# Side-Chain Substitutions at the Interface of a Helical Minibinder and the DprA Winged Helix Domain

## The target surface and the starting design

The surface covered by the binder was a mixed one: a greasy strip of leucine and isoleucine on a helix, acidic residues along its edges, and an aromatic patch on the neighbouring strands. It belonged to the winged helix domain of the DprA protein from a Spirochaetales bacterium. The binder was a minibinder of 94 residues, built from helices. All structures and binding outcomes described here were computed; none was measured in an experiment.

Target sequence: MELSGTSFPLGSKEARQAVRLVKILKGAKLTTGALGLALECDEATLLPQLIDLELNGVVEYKKGEGWQLRQELSC

Starting design: SRERRLGRRWMKLLEKIVALLEKASEENLEEIQREVLKIARKIRGEVAALAGGDKRKQRIVKLFELVERRVEQDIKIAIALAKKAYNNIKAVFV

Structure prediction before any mutation:
Amino acid sequence: MELSGTSFPLGSKEARQAVRLVKILKGAKLTTGALGLALECDEATLLPQLIDLELNGVVEYKKGEGWQLRQELSC
Amino acid sequence: SRERRLGRRWMKLLEKIVALLEKASEENLEEIQREVLKIARKIRGEVAALAGGDKRKQRIVKLFELVERRVEQDIKIAIALAKKAYNNIKAVFV
Repeated sequence: MELSGTSFPLGSKEARQAVRLVKILKGAKLTTGALGLALECDEATLLPQLIDLELNGVVEYKKGEGWQLRQELSC
Repeated sequence: SRERRLGRRWMKLLEKIVALLEKASEENLEEIQREVLKIARKIRGEVAALAGGDKRKQRIVKLFELVERRVEQDIKIAIALAKKAYNNIKAVFV
């Protein structure tokens, strides 16, 4: 709920994976492949989840660096 | 209905986008990117014209914005985005 926003039931596998994704990305930028290794999950499974998080404003992708948490507008 | 017919046409165009991206190689990359961008921009404009305040339609517009950005950054991500757009159009319009 808090991390994925709206796409997954609370307590589901997908919601737990969303929480793990956010935790790993705190202070880090990781490629889809690196996330797959860290989560022991293939890229084909991760990409739809990352896209949902991106659409919900939680993560963003940067060319050459990978995925990172979307930073708040106020610096 | 008109929206259902448009949705089916957009789904066919997305199948073409996915097929084009799956055939990408060093030899044809620029041509594929240009063709995918042309199609994606057209669909995005047509969906945006119908979206109004509909959150589900606005999400589809965002998906096409992401396809357009990712086709030059990561073909695998662009394919995943196009497939997600396909399923969202089917759910919302068809």

In the starting model, binder helices 3 and 4 made the contacts. On helix 3, the binder's Arg59 formed a salt bridge with target Asp52, packed on Leu55 and hydrogen-bonded to Asn56. Binder residues Lys62, Leu63 and Leu66 also lay against Leu55, and Leu66 reached Glu54 as well. Arg70 paired with Glu54 and packed on Tyr61, while Gln73 lay against Lys63. In the loop that followed, Asp74 hydrogen-bonded to Tyr61. On helix 4, Ile77 covered Tyr61 and Trp67, Ala80 met Leu47, Leu81 met Ile51, and Lys84 touched Ile51 and paired with Asp52. This design was the first reference; a variant replaced it only if predicted to bind better.

## Lys84 to Ile

In terms of predicted binding, Lys84 to Ile was a step backward from the reference, which was retained. In the reference, the binder's Lys84 on helix 4 packed on target Ile51 and formed a salt bridge with Asp52. The model gave no trustworthy placement for Ile84, so its contacts are unknown. A likely reason is that isoleucine, being uncharged, could not pair with Asp52.

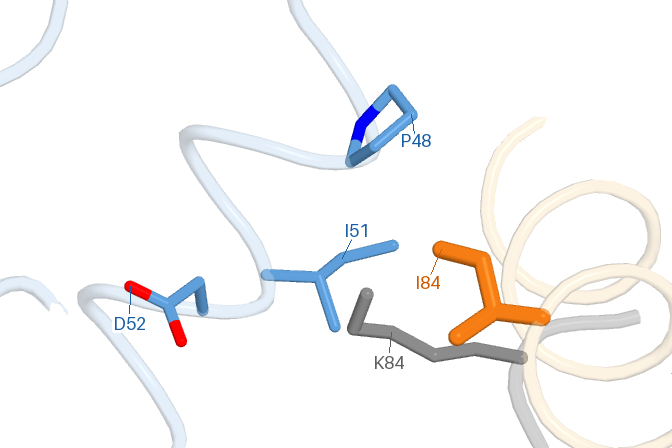
Lys84 to Ile in close-up, with the old side chain in gray, the new one in orange and target residues Pro48, Ile51 and Asp52 in blue. Only one of the repeated predictions is pictured each time, with dashes for its possible hydrogen bonds; the text follows the consensus of the predictions, so the two can differ.

## Arg70 to Trp

Once Arg70 became Trp, the binder was predicted to grip the target more loosely than the reference, which stayed in place. Arg70, on helix 3 of the binder, had paired with target Glu54 and packed on Tyr61. No reliable pose emerged for Trp70. Tryptophan is aromatic but carries no positive charge, and the lost pairing with Glu54 may have been the cost.

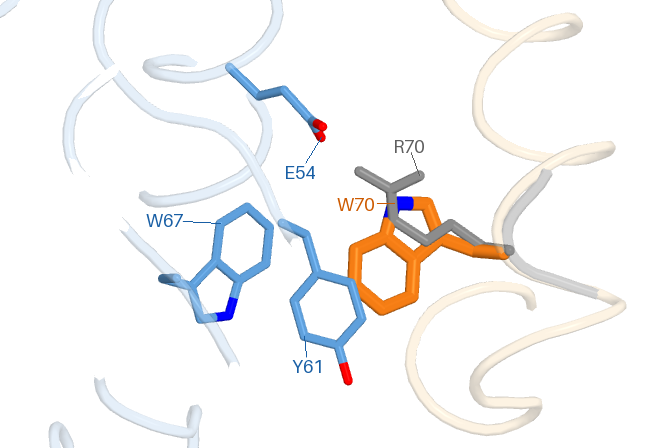
Arg70 to Trp, with the variant laid onto the earlier design's pose, near target residues Glu54, Tyr61 and Trp67.

## Ala80 to Leu

For the Ala80 to Leu variant versus the reference, the prediction was that the variant bound far more weakly, and the reference was unchanged. The binder's Ala80 sat on helix 4 against target Leu47. The model could not place the leucine variant with confidence. Leucine is hydrophobic, as this contact would seem to allow, but it is much larger than alanine, and lack of room is a plausible explanation.

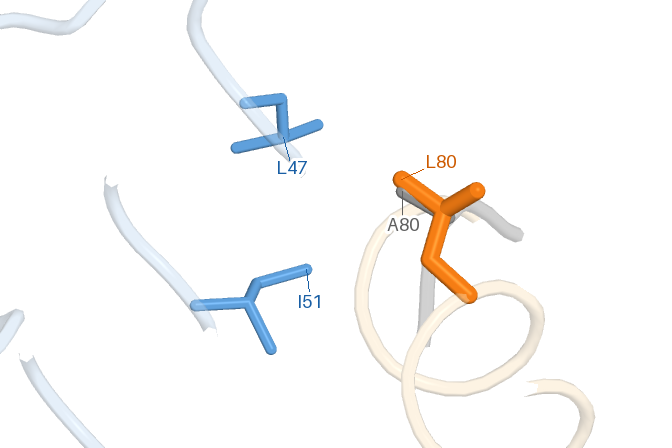
Ala80 to Leu beside target residues Leu47 and Ile51.

## Asp74 to Ala

In this model, Asp74 to Ala appeared to leave the binder much worse at binding the target, so the reference stood. Asp74, in the loop between binder helices 3 and 4, had hydrogen-bonded to target Tyr61 and packed on it. The position of Ala74 was left uncertain. Alanine's side chain cannot form a hydrogen bond, which probably removed the polar link to Tyr61.

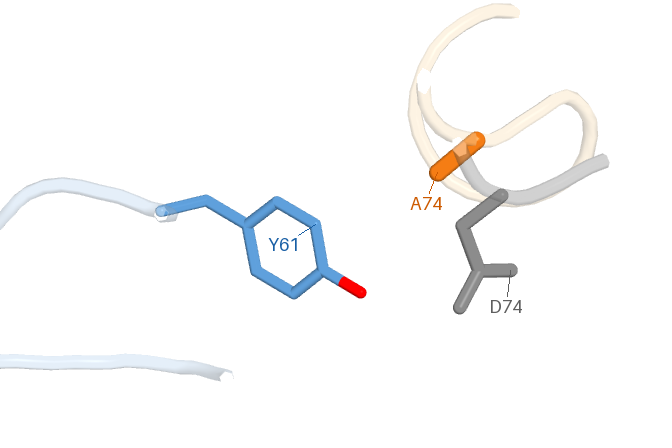
Asp74 to Ala, shown with target residue Tyr61.

## Arg59 to Tyr

In terms of predicted binding, Arg59 to Tyr was a step backward, and the reference was kept. On helix 3, the binder's Arg59 had joined three target residues: a salt bridge to Asp52, packing on Leu55 and a hydrogen bond to Asn56. The tyrosine variant had no dependable pose. Tyrosine can pack and hydrogen-bond, but it is not positively charged, so loss of the pairing with Asp52 is the simplest inference.

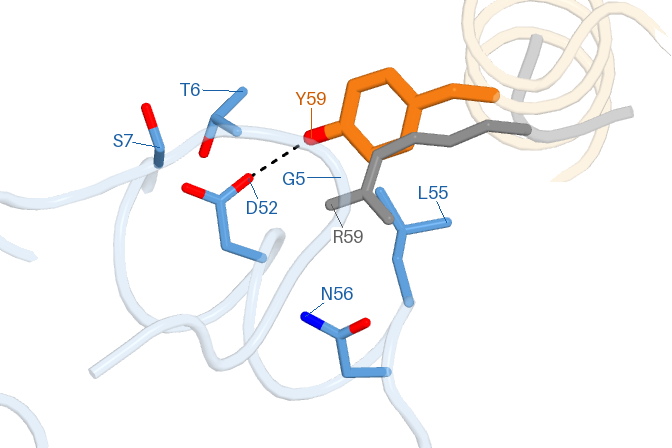
Arg59 to Tyr, with target residues Gly5, Thr6, Ser7, Asp52, Leu55 and Asn56.

## Ala49 to Pro

With Ala49 changed to Pro, the binder was predicted to grip the target more tightly than the reference did, and Pro49 was carried forward. This residue lay on binder helix 2 and had no steady target contact before or after the substitution. The contacts therefore do not explain the gain. Proline restricts the backbone, so an indirect effect on the binder's own shape is possible, but nothing here demonstrates one.

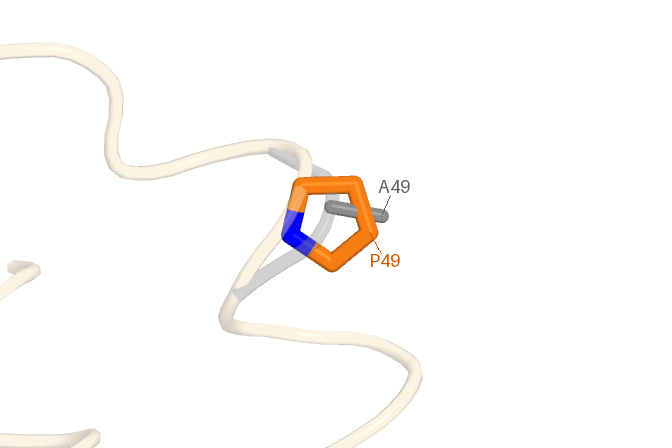
Ala49 to Pro on the binder, with no target residue close enough to be drawn.

## Val67 to Phe

When the Val67 to Phe variant was compared with the reference, now carrying Pro49, the variant was predicted to bind tighter. Phe67 joined the reference. Position 67 was on helix 3 of the binder, but neither side chain made steady contact with the target. Phenylalanine is larger than valine and aromatic; it may have improved packing within the binder, although the target contacts cannot confirm this.

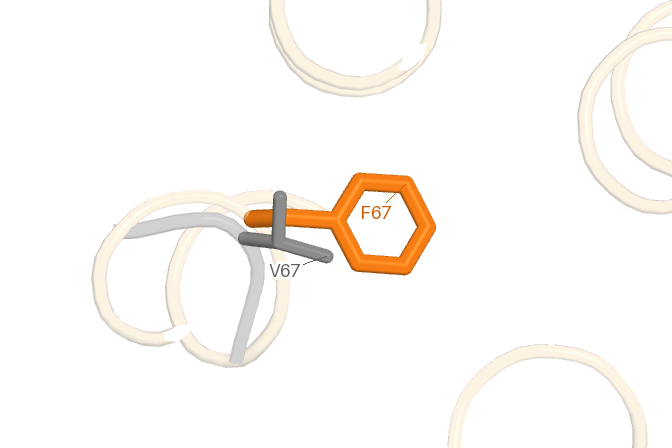
Val67 to Phe on the binder, with no target residue close enough to be drawn.

## Lys42 to Glu

In this model, Lys42 to Glu appeared to leave the binder no better or worse at binding the target, and Lys42 was kept. The residue sat on binder helix 2, and neither lysine nor glutamate held a steady contact with the target. Reversing the charge was apparently tolerated because the position lay away from the interface.

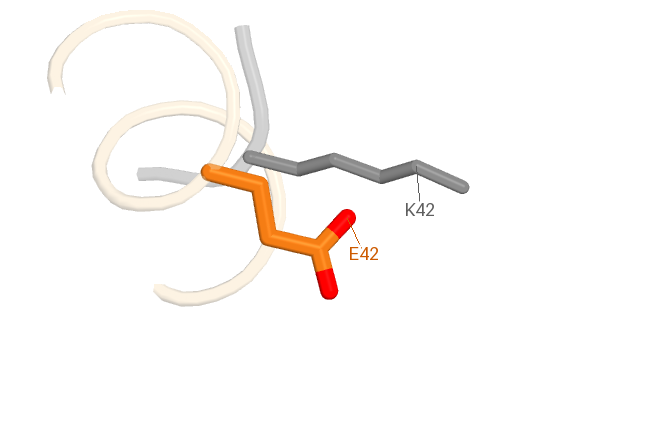
Lys42 to Glu on the binder, with no target residue close enough to be drawn.

## Ala80 to Ser

In terms of predicted binding, Ala80 to Ser was neither a gain nor a loss, and the reference kept its alanine. On helix 4 of the binder, Ser80 packed on target Leu47 just as Ala80 had. Serine is only slightly larger than alanine, which probably explains why it was accommodated where leucine had been predicted to do badly.

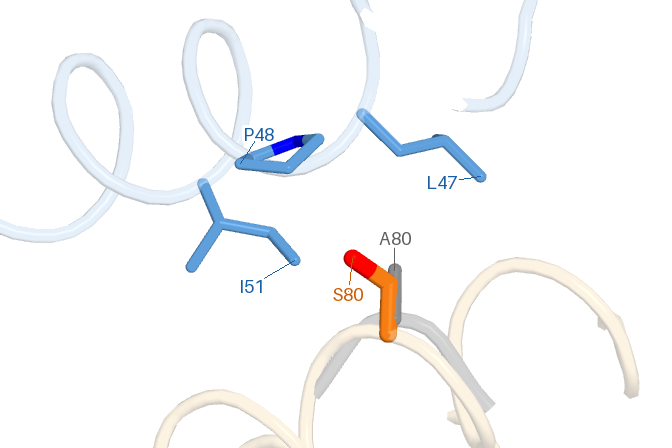
Ala80 to Ser near target residues Leu47, Pro48 and Ile51.

## Arg70 to Pro with Lys84 to Phe

Once Arg70 became Pro and Lys84 became Phe, the binder was expected to hold the target far more loosely than the reference, which was not replaced. In the reference, the binder's Arg70 paired with target Glu54 and packed on Tyr61, while Lys84 packed on Ile51 and paired with Asp52. Neither new side chain could be placed reliably. Both substitutions removed a positive charge facing an acidic residue, but their separate contributions cannot be told apart.

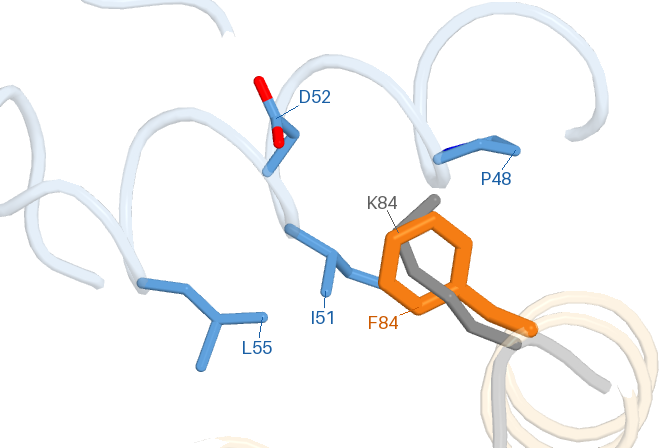
The Lys84 to Phe part of the paired variant, with target residues Pro48, Ile51, Asp52 and Leu55.

## Lys76 to Leu

For the Lys76 to Leu variant against the reference, weaker binding was predicted, and Lys76 remained. At this stage the reference model showed the binder's Lys76, on helix 4, in a salt bridge with target Glu43. Leu76 made only marginal contact with Glu43 and Leu47. Leucine cannot replace a charge pair, and its slight contact with Leu47 seemingly offered little in return.

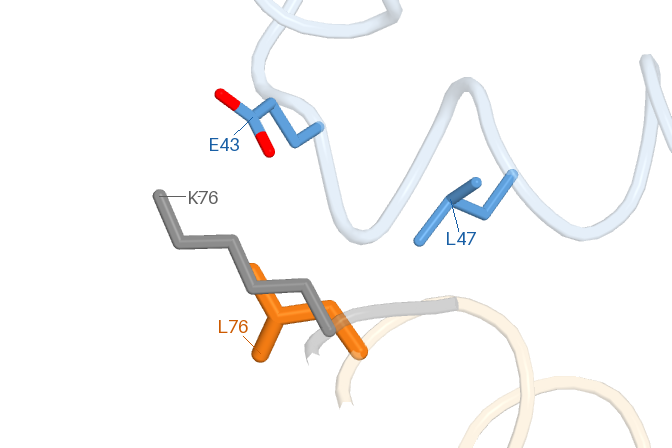
Lys76 to Leu beside target residues Glu43 and Leu47.

## Leu66 to Val

In this model, Leu66 to Val appeared to leave the binder worse at binding the target, so the leucine was retained. Leu66, on binder helix 3, had packed on target Glu54 and Leu55. Val66 kept only a faint touch on both. Valine is also hydrophobic but smaller, and the lost reach probably thinned the packing.

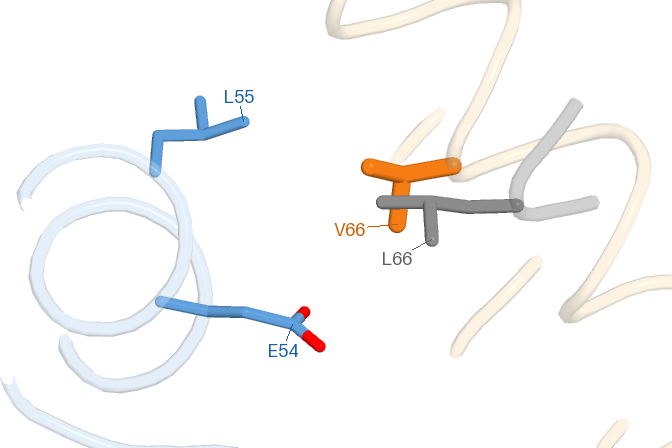
Leu66 to Val, with target residues Glu54 and Leu55.

## Leu66 to Thr

In terms of predicted binding, Leu66 to Thr was likewise a step backward, and the reference was unchanged. The binder's Thr66 now only grazed target Glu54 and Leu55, where Leu66 had packed firmly. Nearby, the side chain of binder Lys62 gained a hydrogen bond to the backbone of target Leu55, but this evidently did not compensate. Threonine is both smaller and more polar than leucine, a poor match for Leu55.

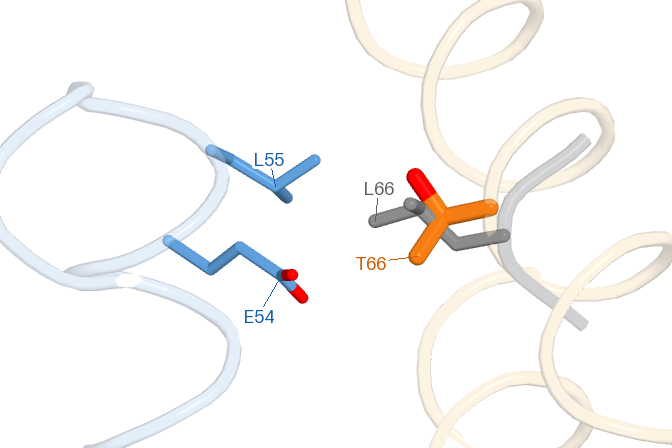
Leu66 to Thr, with target residues Glu54 and Leu55.

## Arg59 to Gln

With Arg59 changed to Gln, the binder was predicted to grip the target less tightly than the reference, and the arginine stayed. Gln59, on binder helix 3, still packed on target Leu55, but the salt bridge with Asp52 and the hydrogen bond to Asn56 were gone. Glutamine is polar yet neutral, so packing alone was apparently not enough at this position.

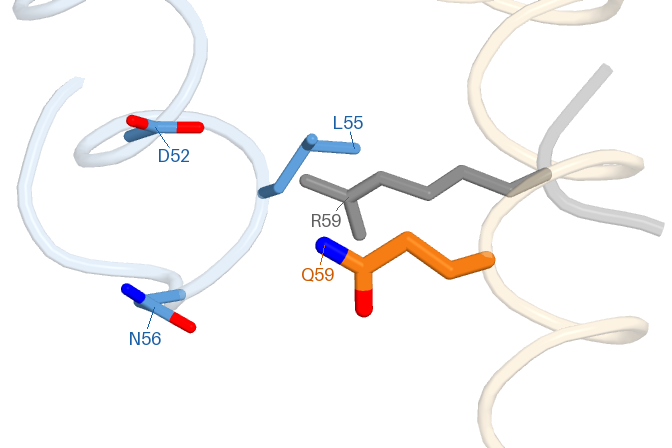
Arg59 to Gln near target residues Asp52, Leu55 and Asn56.

## Gln73 to Ile

For the Gln73 to Ile variant versus the reference, the variant was predicted to bind more weakly, and Gln73 was kept. Both side chains, near the end of binder helix 3, packed on target Lys63, so the listed contacts do not account for the loss. One possibility is that a greasy isoleucine suited the charged lysine less well than polar glutamine did.

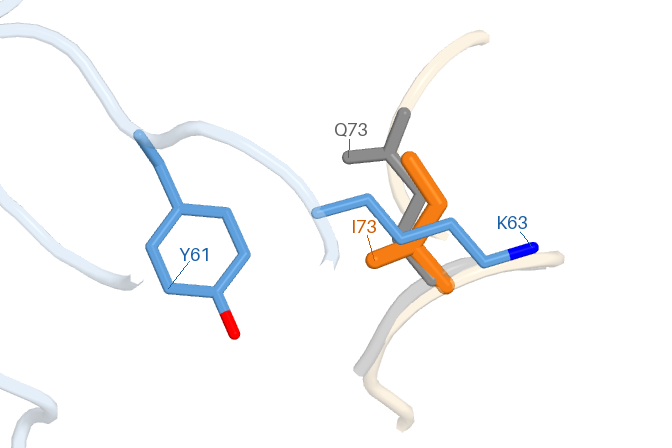
Gln73 to Ile, with target residues Tyr61 and Lys63.

## Asp74 to Asn

In this model, Asp74 to Asn appeared to leave the binder worse at binding the target, and the aspartate was retained. In the loop, the binder's Asn74 kept the hydrogen bond to target Tyr61 and even packed on that ring. The contacts thus fail to explain the result. Asparagine lacks aspartate's negative charge, which may have mattered.

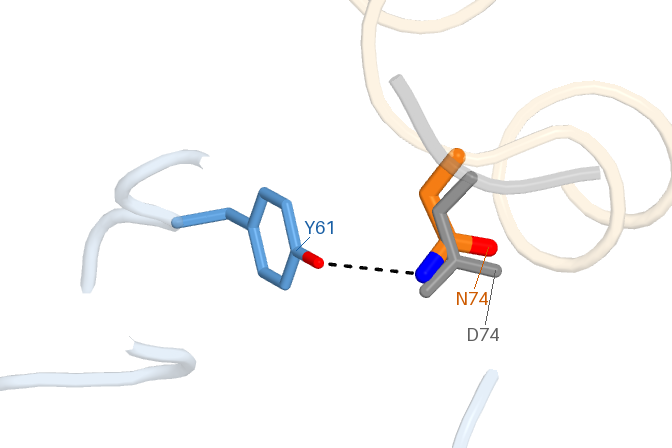
Asp74 to Asn beside target residue Tyr61.

## Leu6 to Glu with Leu81 to Ala

In terms of predicted binding, Leu6 to Glu together with Leu81 to Ala was an improvement over the reference, and both were carried forward. Position 6, on binder helix 1, had no steady target contact before or after. On helix 4, Leu81 had packed on target Ile51, whereas Ala81 scarcely met it. Binder Ile77 now packed on Ile51, and Lys84 packed on Asp52. The smaller alanine may have let these neighbours settle closer, but the gain cannot be assigned to either substitution.

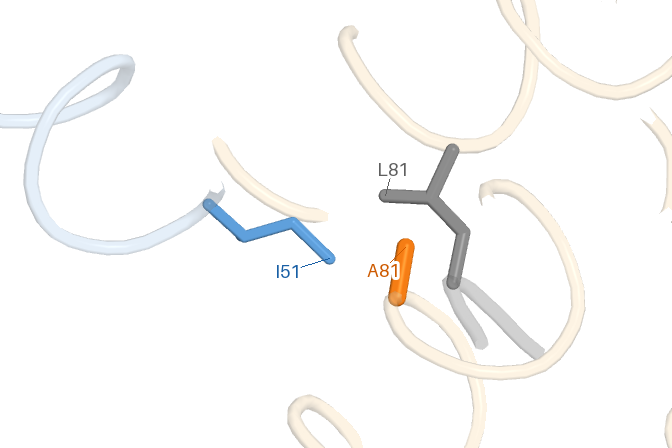
The Leu81 to Ala part of the paired variant, with target residue Ile51.

## Lys76 to Tyr with Ile77 to Val

Once Lys76 became Tyr and Ile77 became Val, the binder was predicted to grip the target far more loosely than the reference, which was kept. On helix 4, the binder's Lys76 had paired with target Glu43; Tyr76 only skimmed Leu47. Ile77 had packed on Ile51, Tyr61 and Trp67, while Val77 packed on Leu47 instead. A charge pair and much hydrophobic cover were lost together, so the blame cannot be divided.

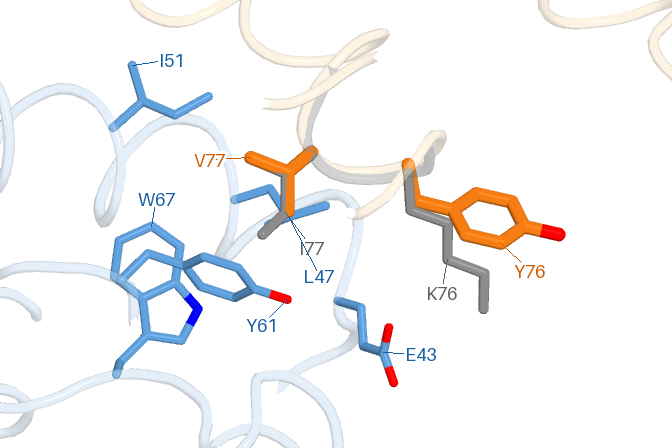
Lys76 to Tyr and Ile77 to Val, with target residues Glu43, Leu47, Ile51, Tyr61 and Trp67.

## Arg70 to Tyr

For the Arg70 to Tyr variant versus the reference, tighter binding was predicted, and Tyr70 was carried forward. On binder helix 3, Arg70 had paired with target Glu54 and packed on Tyr61. Tyr70 packed on Ile51 and Glu54 and hydrogen-bonded to Glu54. Nearby, binder Arg69 formed a salt bridge with Glu54, and Gln73 packed on Tyr61. Tyrosine probably succeeded by combining an aromatic surface with a polar group, while Arg69 supplied the charge.

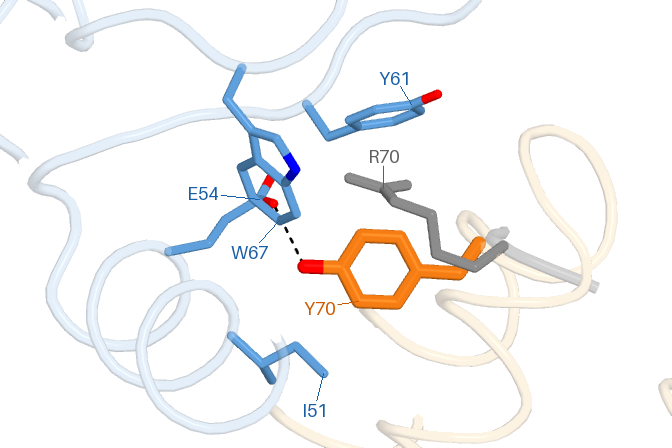
Arg70 to Tyr near target residues Ile51, Glu54, Tyr61 and Trp67.

## The best design

The best design overall was the Tyr70 variant, which also carried Glu6, Pro49, Phe67 and Ala81. It was predicted to bind far better than the starting design, and the model placed its interface with confidence.

Final design: SRERREGRRWMKLLEKIVALLEKASEENLEEIQREVLKIARKIRGEVAPLAGGDKRKQRIVKLFELFERYVEQDIKIAIAAAKKAYNNIKAVFV

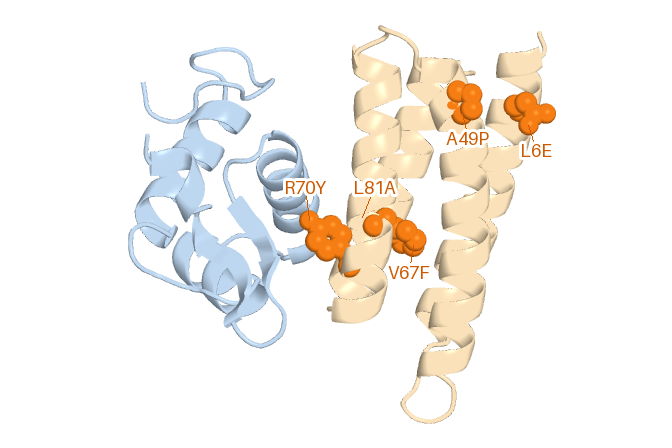
The whole final complex, with the target in pale blue, the binder in pale orange and the side chains that differ from the start as orange spheres.

## What this target wants from a binder

The predictions favored a binder that covered the target's greasy strip while answering the acids around it. At binder position 59, arginine was preferred: it paired with target Asp52, and neither tyrosine nor glutamine matched it. Lysine at 76, facing Glu43, was favored over leucine; its replacement by tyrosine also did badly, though alongside a change at 77. Lysine at 84, facing Asp52, was favored over isoleucine, and phenylalanine there was tested only with a second change.

The hydrophobic positions called for particular sizes. Leucine at 66 was preferred over smaller valine and threonine for covering Leu55. Position 80, against Leu47, favored a small residue: alanine and serine were predicted equal, and leucine far worse. Isoleucine at 77 covered Leu47, Ile51, Tyr61 and Trp67 in the final model, but its value was never isolated. Nor was that of alanine at 81, which arrived with Glu6. Leu63 also packed on Leu55, but was not varied.

Near Tyr61, aspartate at 74 was favored over both alanine and asparagine, so a hydrogen bond alone did not seem sufficient. Polar glutamine at 73 was favored over isoleucine. At 70, tyrosine surpassed arginine in the later reference; tryptophan had fallen short of arginine in the starting design, so an aromatic ring by itself was no guarantee.

The predictions therefore advise against giving up positive charges that face Asp52 or Glu43, trimming the leucine over Leu55, or crowding Leu47. They also favored proline at 49 and phenylalanine at 67, both away from the target, for reasons the contacts do not reveal.